Designing a Minibinder Against a Mytilus MSP Domain-Containing Protein

Target, an MSP domain-containing protein from Mytilus: MKIQIEPNSVIHMSGSYKEDCDGTITITNHEDYDVKFKVRTTLPHIVKVKPISEVLSGNSSRKIYIFYQGQRTDQHLKFMVLYLSLKDIEDNENVFEKYKDDVDQKRLSAVFVIKHNLDEEFLSPMARSHQITDADDKDFGGNIRKKVPWLKKK

Starting binder: EEEEEEEFSKYKGKLFKFPIPYKNKNGKNMGVDIAFFVGDPFDSPEFYLEILKLLFNLIIEFIKEGLSKSVIDQLFNVYNTAVDAFKEFLKKQ

Folding the sequences together gives this model.
């Protein structure tokens, strides 16, 4: 089965301000038929994967976004991409269990290199306690004036 | 139920963590957090080479930004730690 998974071995968990994620996996289906994939992780409680599972059409590609929602930990972070040909299989929520012997897999490791601004913590203890509205989101890169309501009268 | 999940939770390895504070070229207080886990059964030469490539590129970036010798020396220490981990991996092959 001609499935390409990038990166080949190591996910760079360096963060992307433009994509608002911590890392990515790209899966490309070079076959003419549908392939279903599913992502597993050793840390499902603090790592979010979007999409976690999806049917990938023939000759198409999908970027998978990874969000690390914990502190740096003493635990090791691994990923496994499971993928299954749907050529002669009707899709449902149980296909990975039903056809377990036909499932292929690729294992990926993670490396963290995260740059961050230290001054935000010294300037904004009150901002962390005053998270206020649904309109406050990540689109402006965590601008500190959104976290200090009496400083941002907008 | 999955034996690979249980195996992952039981194997030995080392998590290296390097929080490095620095001032950027504009005088802002910054940090770079570097973490990687080595010595597990899924390690490969490609894994170590990718870590070293990433760390080397970071060192070059920080040199081009004109950051202090102390910060650059800390990054070389991280790089050398990754080199030592790779040497340990190769001894086991």

All structures and binding effects described here are predicted by computation, and none has been measured.

1. Problem: Binder G31, in strand 2, hydrogen-bonds through its backbone to target H116. What happens to predicted affinity when G31A is introduced? Solution: It holds steady, and the starting design remains the running best. A31 keeps the backbone pairing and adds a methyl group against target L118, apparently too small a gain to matter alone.

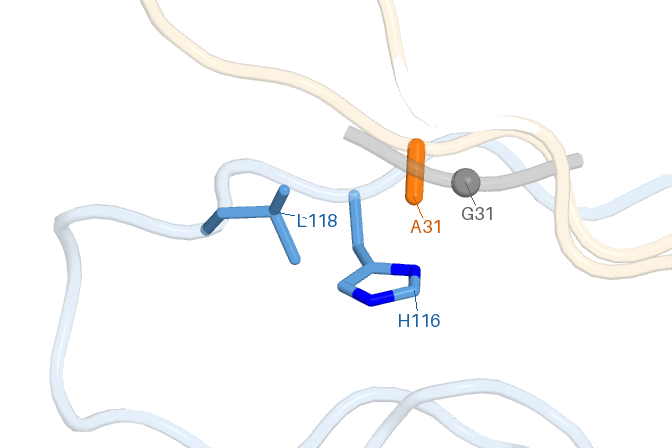
G31A near target H116 and L118, with the old side chain gray, the new one orange and target residues blue. Each close-up shows one of several predicted models, with close polar atoms joined by dashes; only those that persist from model to model count as bonds in the text.

2. Problem: Binder D33 in strand 2 pairs with the backbone of target I114, loop residue F42 touches target R107, and E50 in helix 2 touches target V10. What do D33Y, F42W and E50W do to modelled binding? Solution: They weaken it. The binder docks differently, with Y33 against target H116, W42 reaching K78 and M80, and W50 meeting H12, V111 and W150. The added bulk may not fit the original arrangement, though no single edit can be blamed.

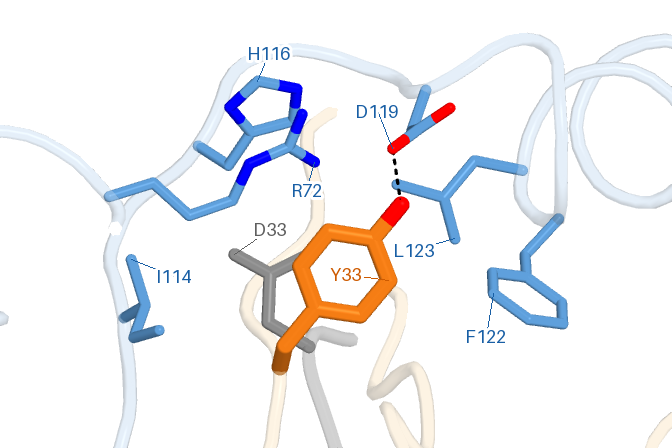
D33Y near target R72, I114 and H116, with the old binder laid onto the new pose.

3. Problem: Binder F62, in helix 2, rests against target K115. What is the expected affinity change for the F62Y mutant? Solution: None to speak of. Y62 keeps that contact, and the hydroxyl seems to add little. The pose shifts, bringing binder Y11 to target K78 and parting binder M30 from target H116.

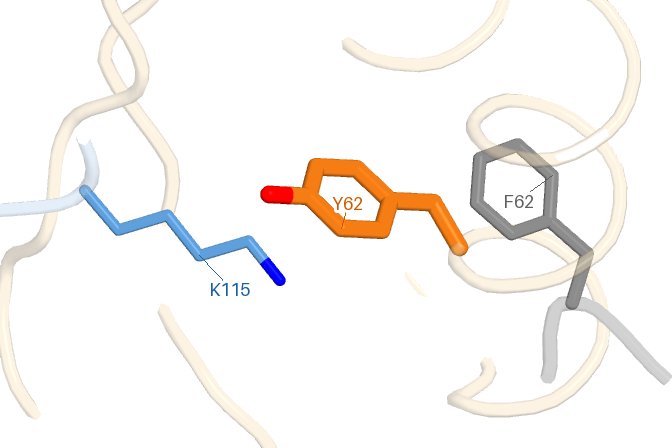
F62Y beside target K115.

4. Problem: Binder L15, in strand 1, lies against target D74, and F62 against target K115. If we introduced L15F and F62L, should we expect the binder to improve? Solution: No, expect no meaningful change. In a shifted pose, F15 still meets target D74, while L62 only grazes K115. Neither position seems to demand one particular hydrophobic shape.

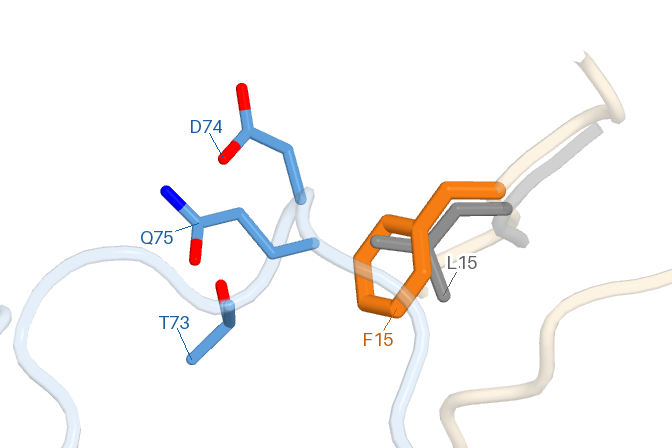
L15F near target T73, D74 and Q75.

5. Problem: Binder I34, in strand 2, contacts target V113, and F42 contacts target R107. What happens to predicted affinity when I34Y and F42M are introduced? Solution: It falls sharply, and no reliable bound arrangement emerges. Tyrosine might crowd the paired strands, or methionine might unsettle the loop, but there are no dependable contacts to tell these apart.

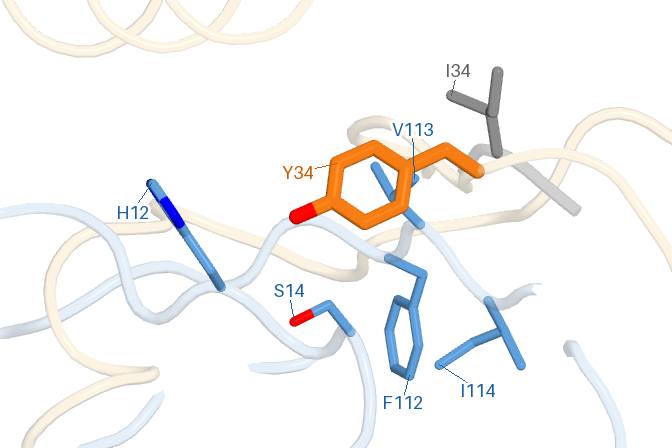
I34Y near target H12, F112 and V113, with the mutant laid onto the earlier design's pose.

6. Problem: Along binder strand 2, G31 and D33 pair with the backbones of target H116 and I114, and F37 touches target H76. What do G31A, D33Y and F37S do to modelled binding? Solution: They strengthen it, and this mutant becomes the running best. The pose shifts, but the backbone pairing survives. A31 touches target L118, Y33 lies against R72, F112 and M126, and S37 hydrogen-bonds to H76 and K78. Broader aromatic packing and a small polar partner for the target's loop plausibly help. However, G31A was neutral alone and D33Y was part of mutant 2's decline, so the credit belongs to the combination.

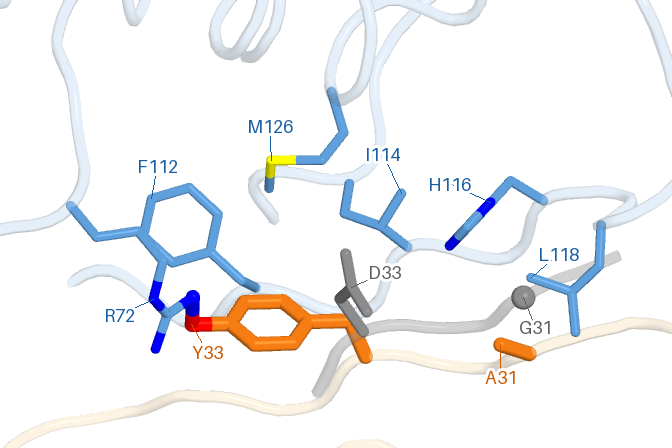
D33Y and G31A near target R72, F112, I114, H116, L118 and M126.

7. Problem: In binder helix 1, E7 has no lasting target contact, while F8 sits against target R40, T41, T42 and M80. What is the expected affinity change for the E7Q, F8V mutant? Solution: None of note. V8 keeps those neighbors and gains a backbone hydrogen bond to target T41, while Q7 reaches R40 and P44. The new contacts may simply offset the smaller side chain.

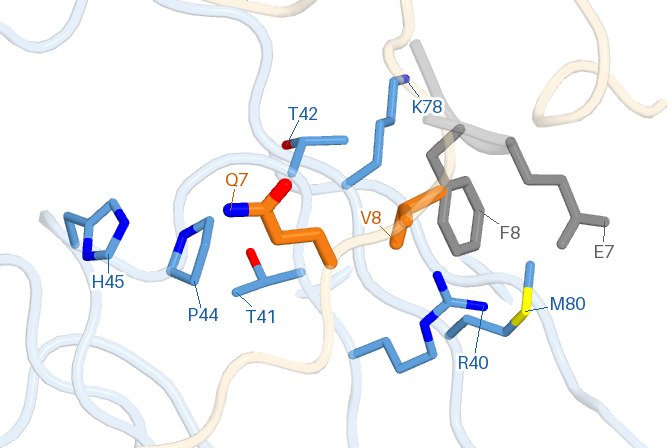
F8V and E7Q near target R40, T41, T42, P44 and M80.

8. Problem: Binder E7 makes no stable target contact, Y22 in strand 1 brushes target K115, and F42 touches target K78 and R107. If we introduced E7L, Y22E and F42M, should we expect improvement? Solution: No, expect a steep decline, with no trustworthy docking. F42M also appears in mutant 5, which makes it a suspect, but it is never tested alone. A charge replacing the ring at 22 could also disturb the binder's fold.

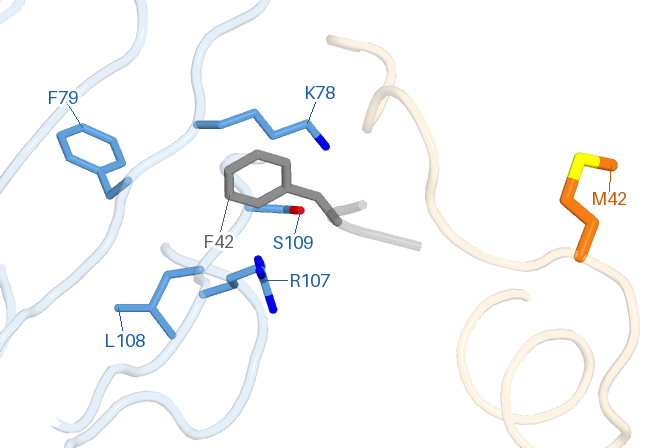
F42M near target K78, R107 and S109, with the mutant laid onto the earlier design's pose.

9. Problem: Binder F47, in helix 2, meets target V10 and S109, and T81, in helix 3, has no regular target partner. What happens to predicted affinity when F47M and T81V are introduced? Solution: It rises, and both edits join the running best. M47 keeps the same neighbors, and V81 still lacks any. Elsewhere, binder D40 forms a salt bridge with target K78, and binder L54 reaches target V111. Flexible methionine may let helix 2 settle better, or valine may help internally; the contacts do not decide it.

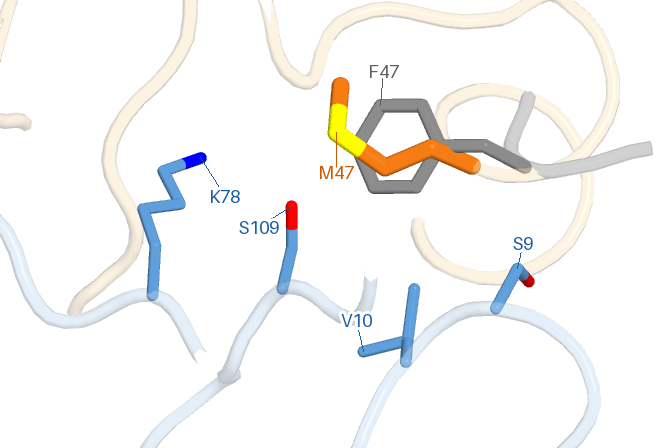
F47M near target S9, V10, K78 and S109.

10. Problem: Binder L15 touches target D74, N29 in strand 2 hydrogen-bonds to target L118 and D119, and M47 covers target V10 and S109. What do L15K, N29W and M47N do to modelled binding? Solution: They weaken it. K15 hydrogen-bonds to the backbone of target D74 and Q75, but W29 trades the bonds to D119 for contact with L118 and L123. N47 bonds to target S109 and leaves V10. Those losses probably outweigh the gains.

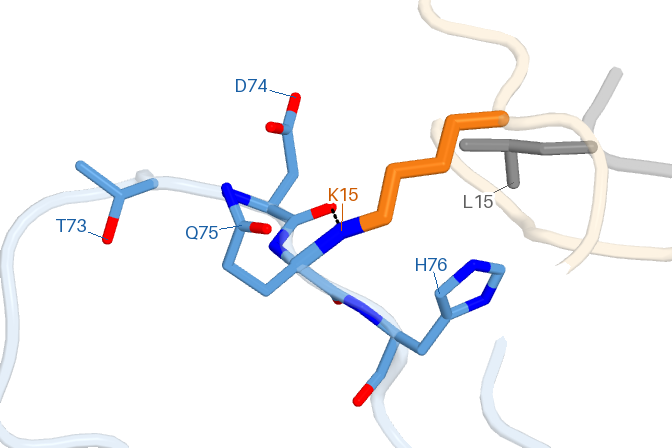
L15K near target D74, Q75 and H76.

11. Problem: Binder Y22 grazes target K115, while in helix 2, I51 touches target V111 and E61 forms a salt bridge with K115. What is the expected affinity change for the Y22F, I51M, E61R mutant? Solution: Essentially none. F22 has no lasting target contact, M51 still meets V111, and R61 puts a positive charge near K115. Either the salt bridge matters little, or new contacts from binder E50 to target N8 and S9 compensate.

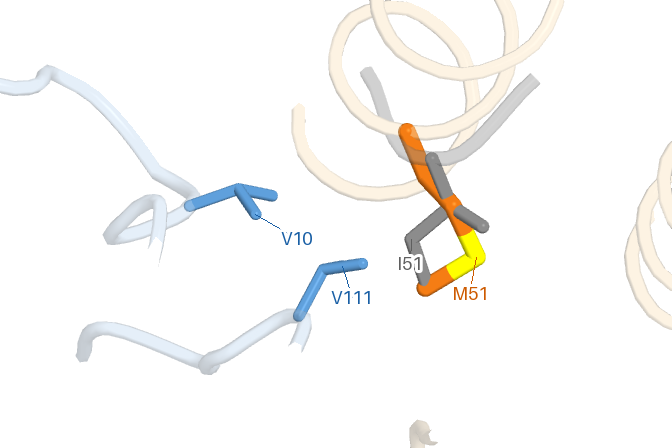
I51M near target V10 and V111.

12. Problem: Neither binder E7 nor strand 1 residue F16 holds a target contact, while A35 in strand 2 both touches target F112 and pairs with its backbone. If we introduced E7F, F16E and A35G, should we expect improvement? Solution: No, expect a decline. F7 and E16 gain no partners. G35 keeps the backbone pairing but loses the side-chain contact, and binder F36 leaves target V111. Glycine may loosen the strand, and F16E may weaken the fold.

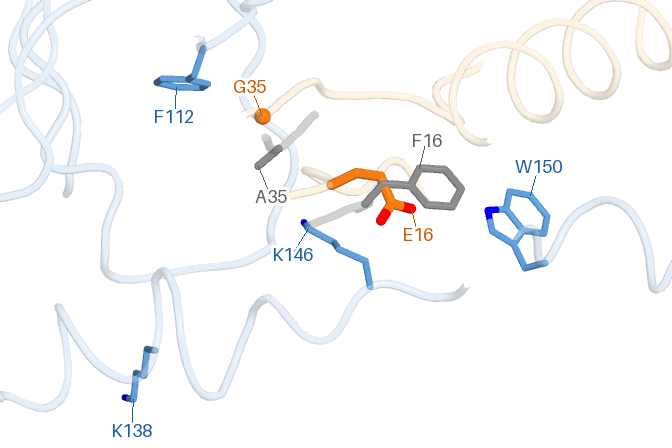
A35G and F16E, with target F112, K138, K146 and W150.

13. Problem: Binder Y11, in the loop after helix 1, makes only glancing contact with target H76. What happens to predicted affinity when Y11P is introduced? Solution: It rises, and Y11P joins the running best. P11 nestles against target T42, H76 and K78. Binder F8 now reaches target K78 and F79, and binder K17 forms a salt bridge with target D74. The compact, rigid ring likely seats the loop better, even though binder S37 and D40 lose their polar links to target K78.

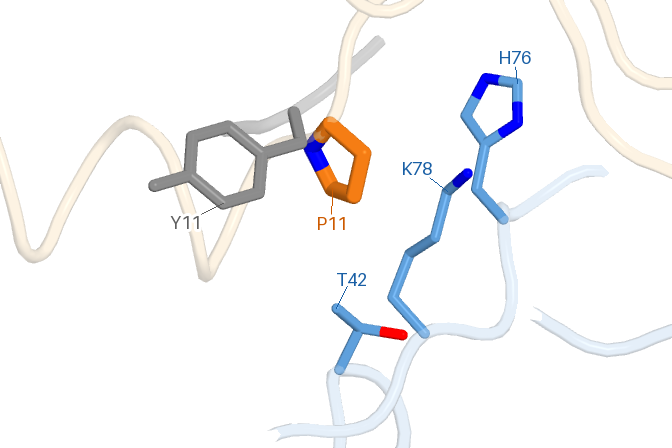
Y11P near target T42, H76 and K78.

14. Problem: Binder L54, in helix 2, lies against target H12 and V111. What does L54I do to modelled binding? Solution: Nothing notable. I54 touches the same residues, suggesting that this patch accepts either branching pattern in a hydrophobic side chain of this size.

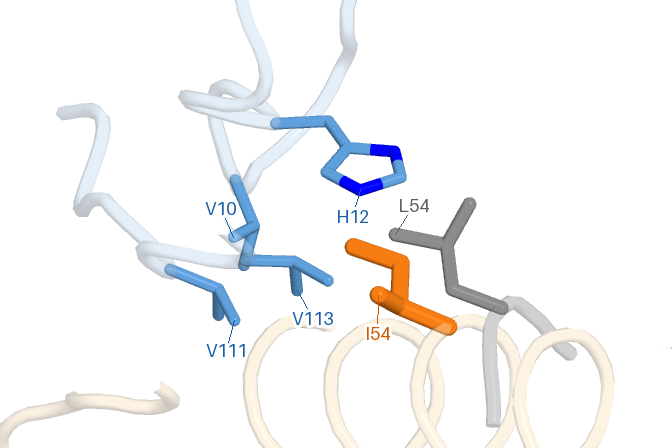
L54I near target V10, H12, V111 and V113.

15. Problem: Binder A35 pairs with and touches target F112, and E50 touches target V10. What is the expected affinity change for the A35Q, E50Q mutant? Solution: None to speak of. Both glutamines preserve the existing contacts. Position 35 apparently has room for a longer side chain, and the charge at 50 seems dispensable.

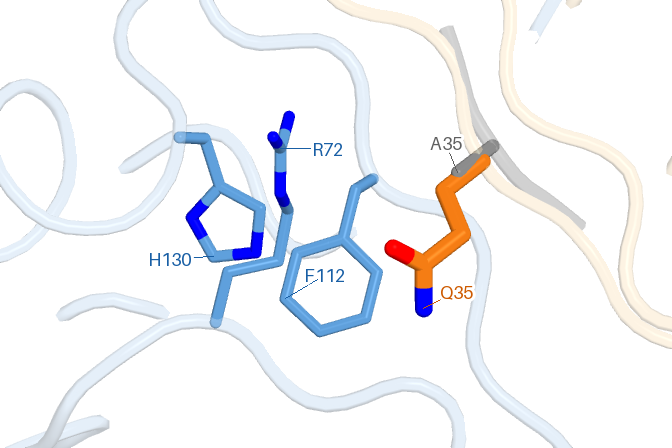
A35Q near target R72, F112 and H130.

16. Problem: Binder P11 sits against target T42, H76 and K78. If we introduced P11H, should we expect improvement? Solution: No, expect a decline. H11 keeps no consistent contact with the target. Like the original tyrosine, histidine is aromatic and leaves the backbone freer, which suggests that proline's shape and rigidity are what suit this site.

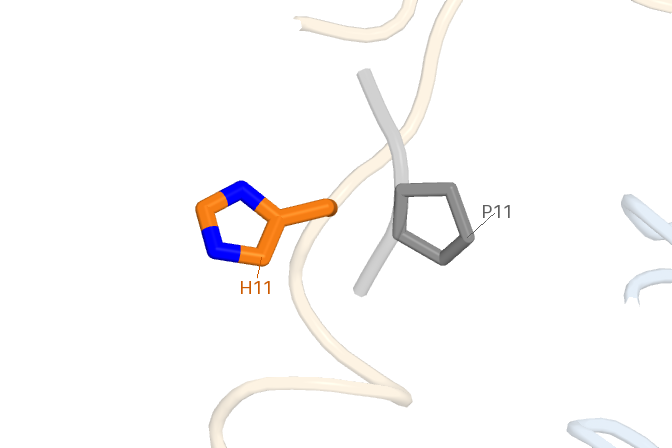
P11H, with the old binder laid onto the new pose and no target residue near enough to draw.

17. Problem: Binder E6, in helix 1, has no persistent target contact, A35 meets target F112, and F42 meets target R107. What happens to predicted affinity when E6K, A35Q and F42N are introduced? Solution: It holds steady. K6 finds no partner, while Q35 and N42 keep the old contacts. Position 42 therefore seems not to need a ring, so losing one is an incomplete explanation for mutants 5 and 8.

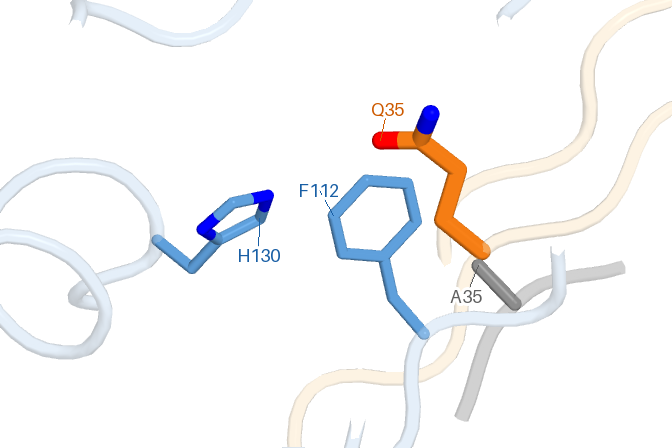
A35Q near target F112 and H130.

The best design overall is mutant 13, which carries Y11P, G31A, D33Y, F37S, F47M and T81V and is predicted to bind far better than the starting design.

Final binder: EEEEEEEFSKPKGKLFKFPIPYKNKNGKNMAVYIAFSVGDPFDSPEMYLEILKLLFNLIIEFIKEGLSKSVIDQLFNVYNVAVDAFKEFLKKQ

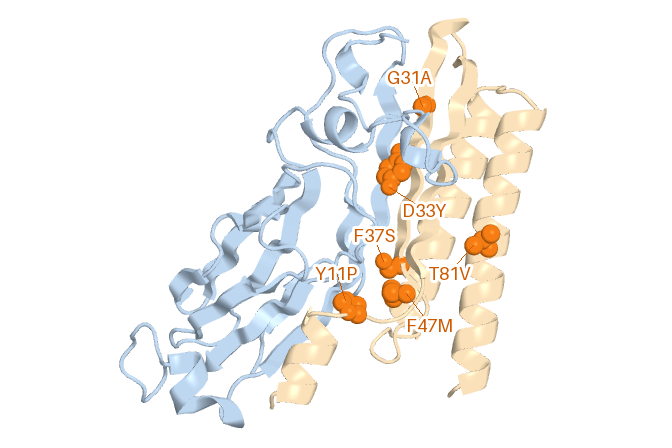
The final complex, with the target pale blue, the binder pale orange and side chains that differ from the start as orange spheres.

The predictions favor a binder built around strand pairing, with binder positions 29, 31, 33 and 35 hydrogen-bonding to the backbones of target L118, H116, I114 and F112. The favored side chains are asparagine at 29 for target D119, alanine at 31 for L118, tyrosine at 33 against R72 and F112, alanine or glutamine at 35, and serine at 37 for H76.

Beside this strand, the predictions favor moderately sized hydrophobic residues on binder helix 2: methionine at 47 over target V10, and leucine or isoleucine at 54 over H12 and V111. Binder position 8 suits a hydrophobic residue against target T42 and M80. Proline at 11, against target T42, H76 and K78, is the only gain traced to a single edit. Binder positions 61 and 62, near target K115, appear forgiving.

The predictions disfavor histidine or tyrosine at binder position 11. Other warnings come only from combined edits and are less certain: methionine at 42, tyrosine at 34, tryptophan at 29, 42 or 50, glycine at 35, asparagine at 47, and glutamate replacing the aromatic residues at 16 or 22.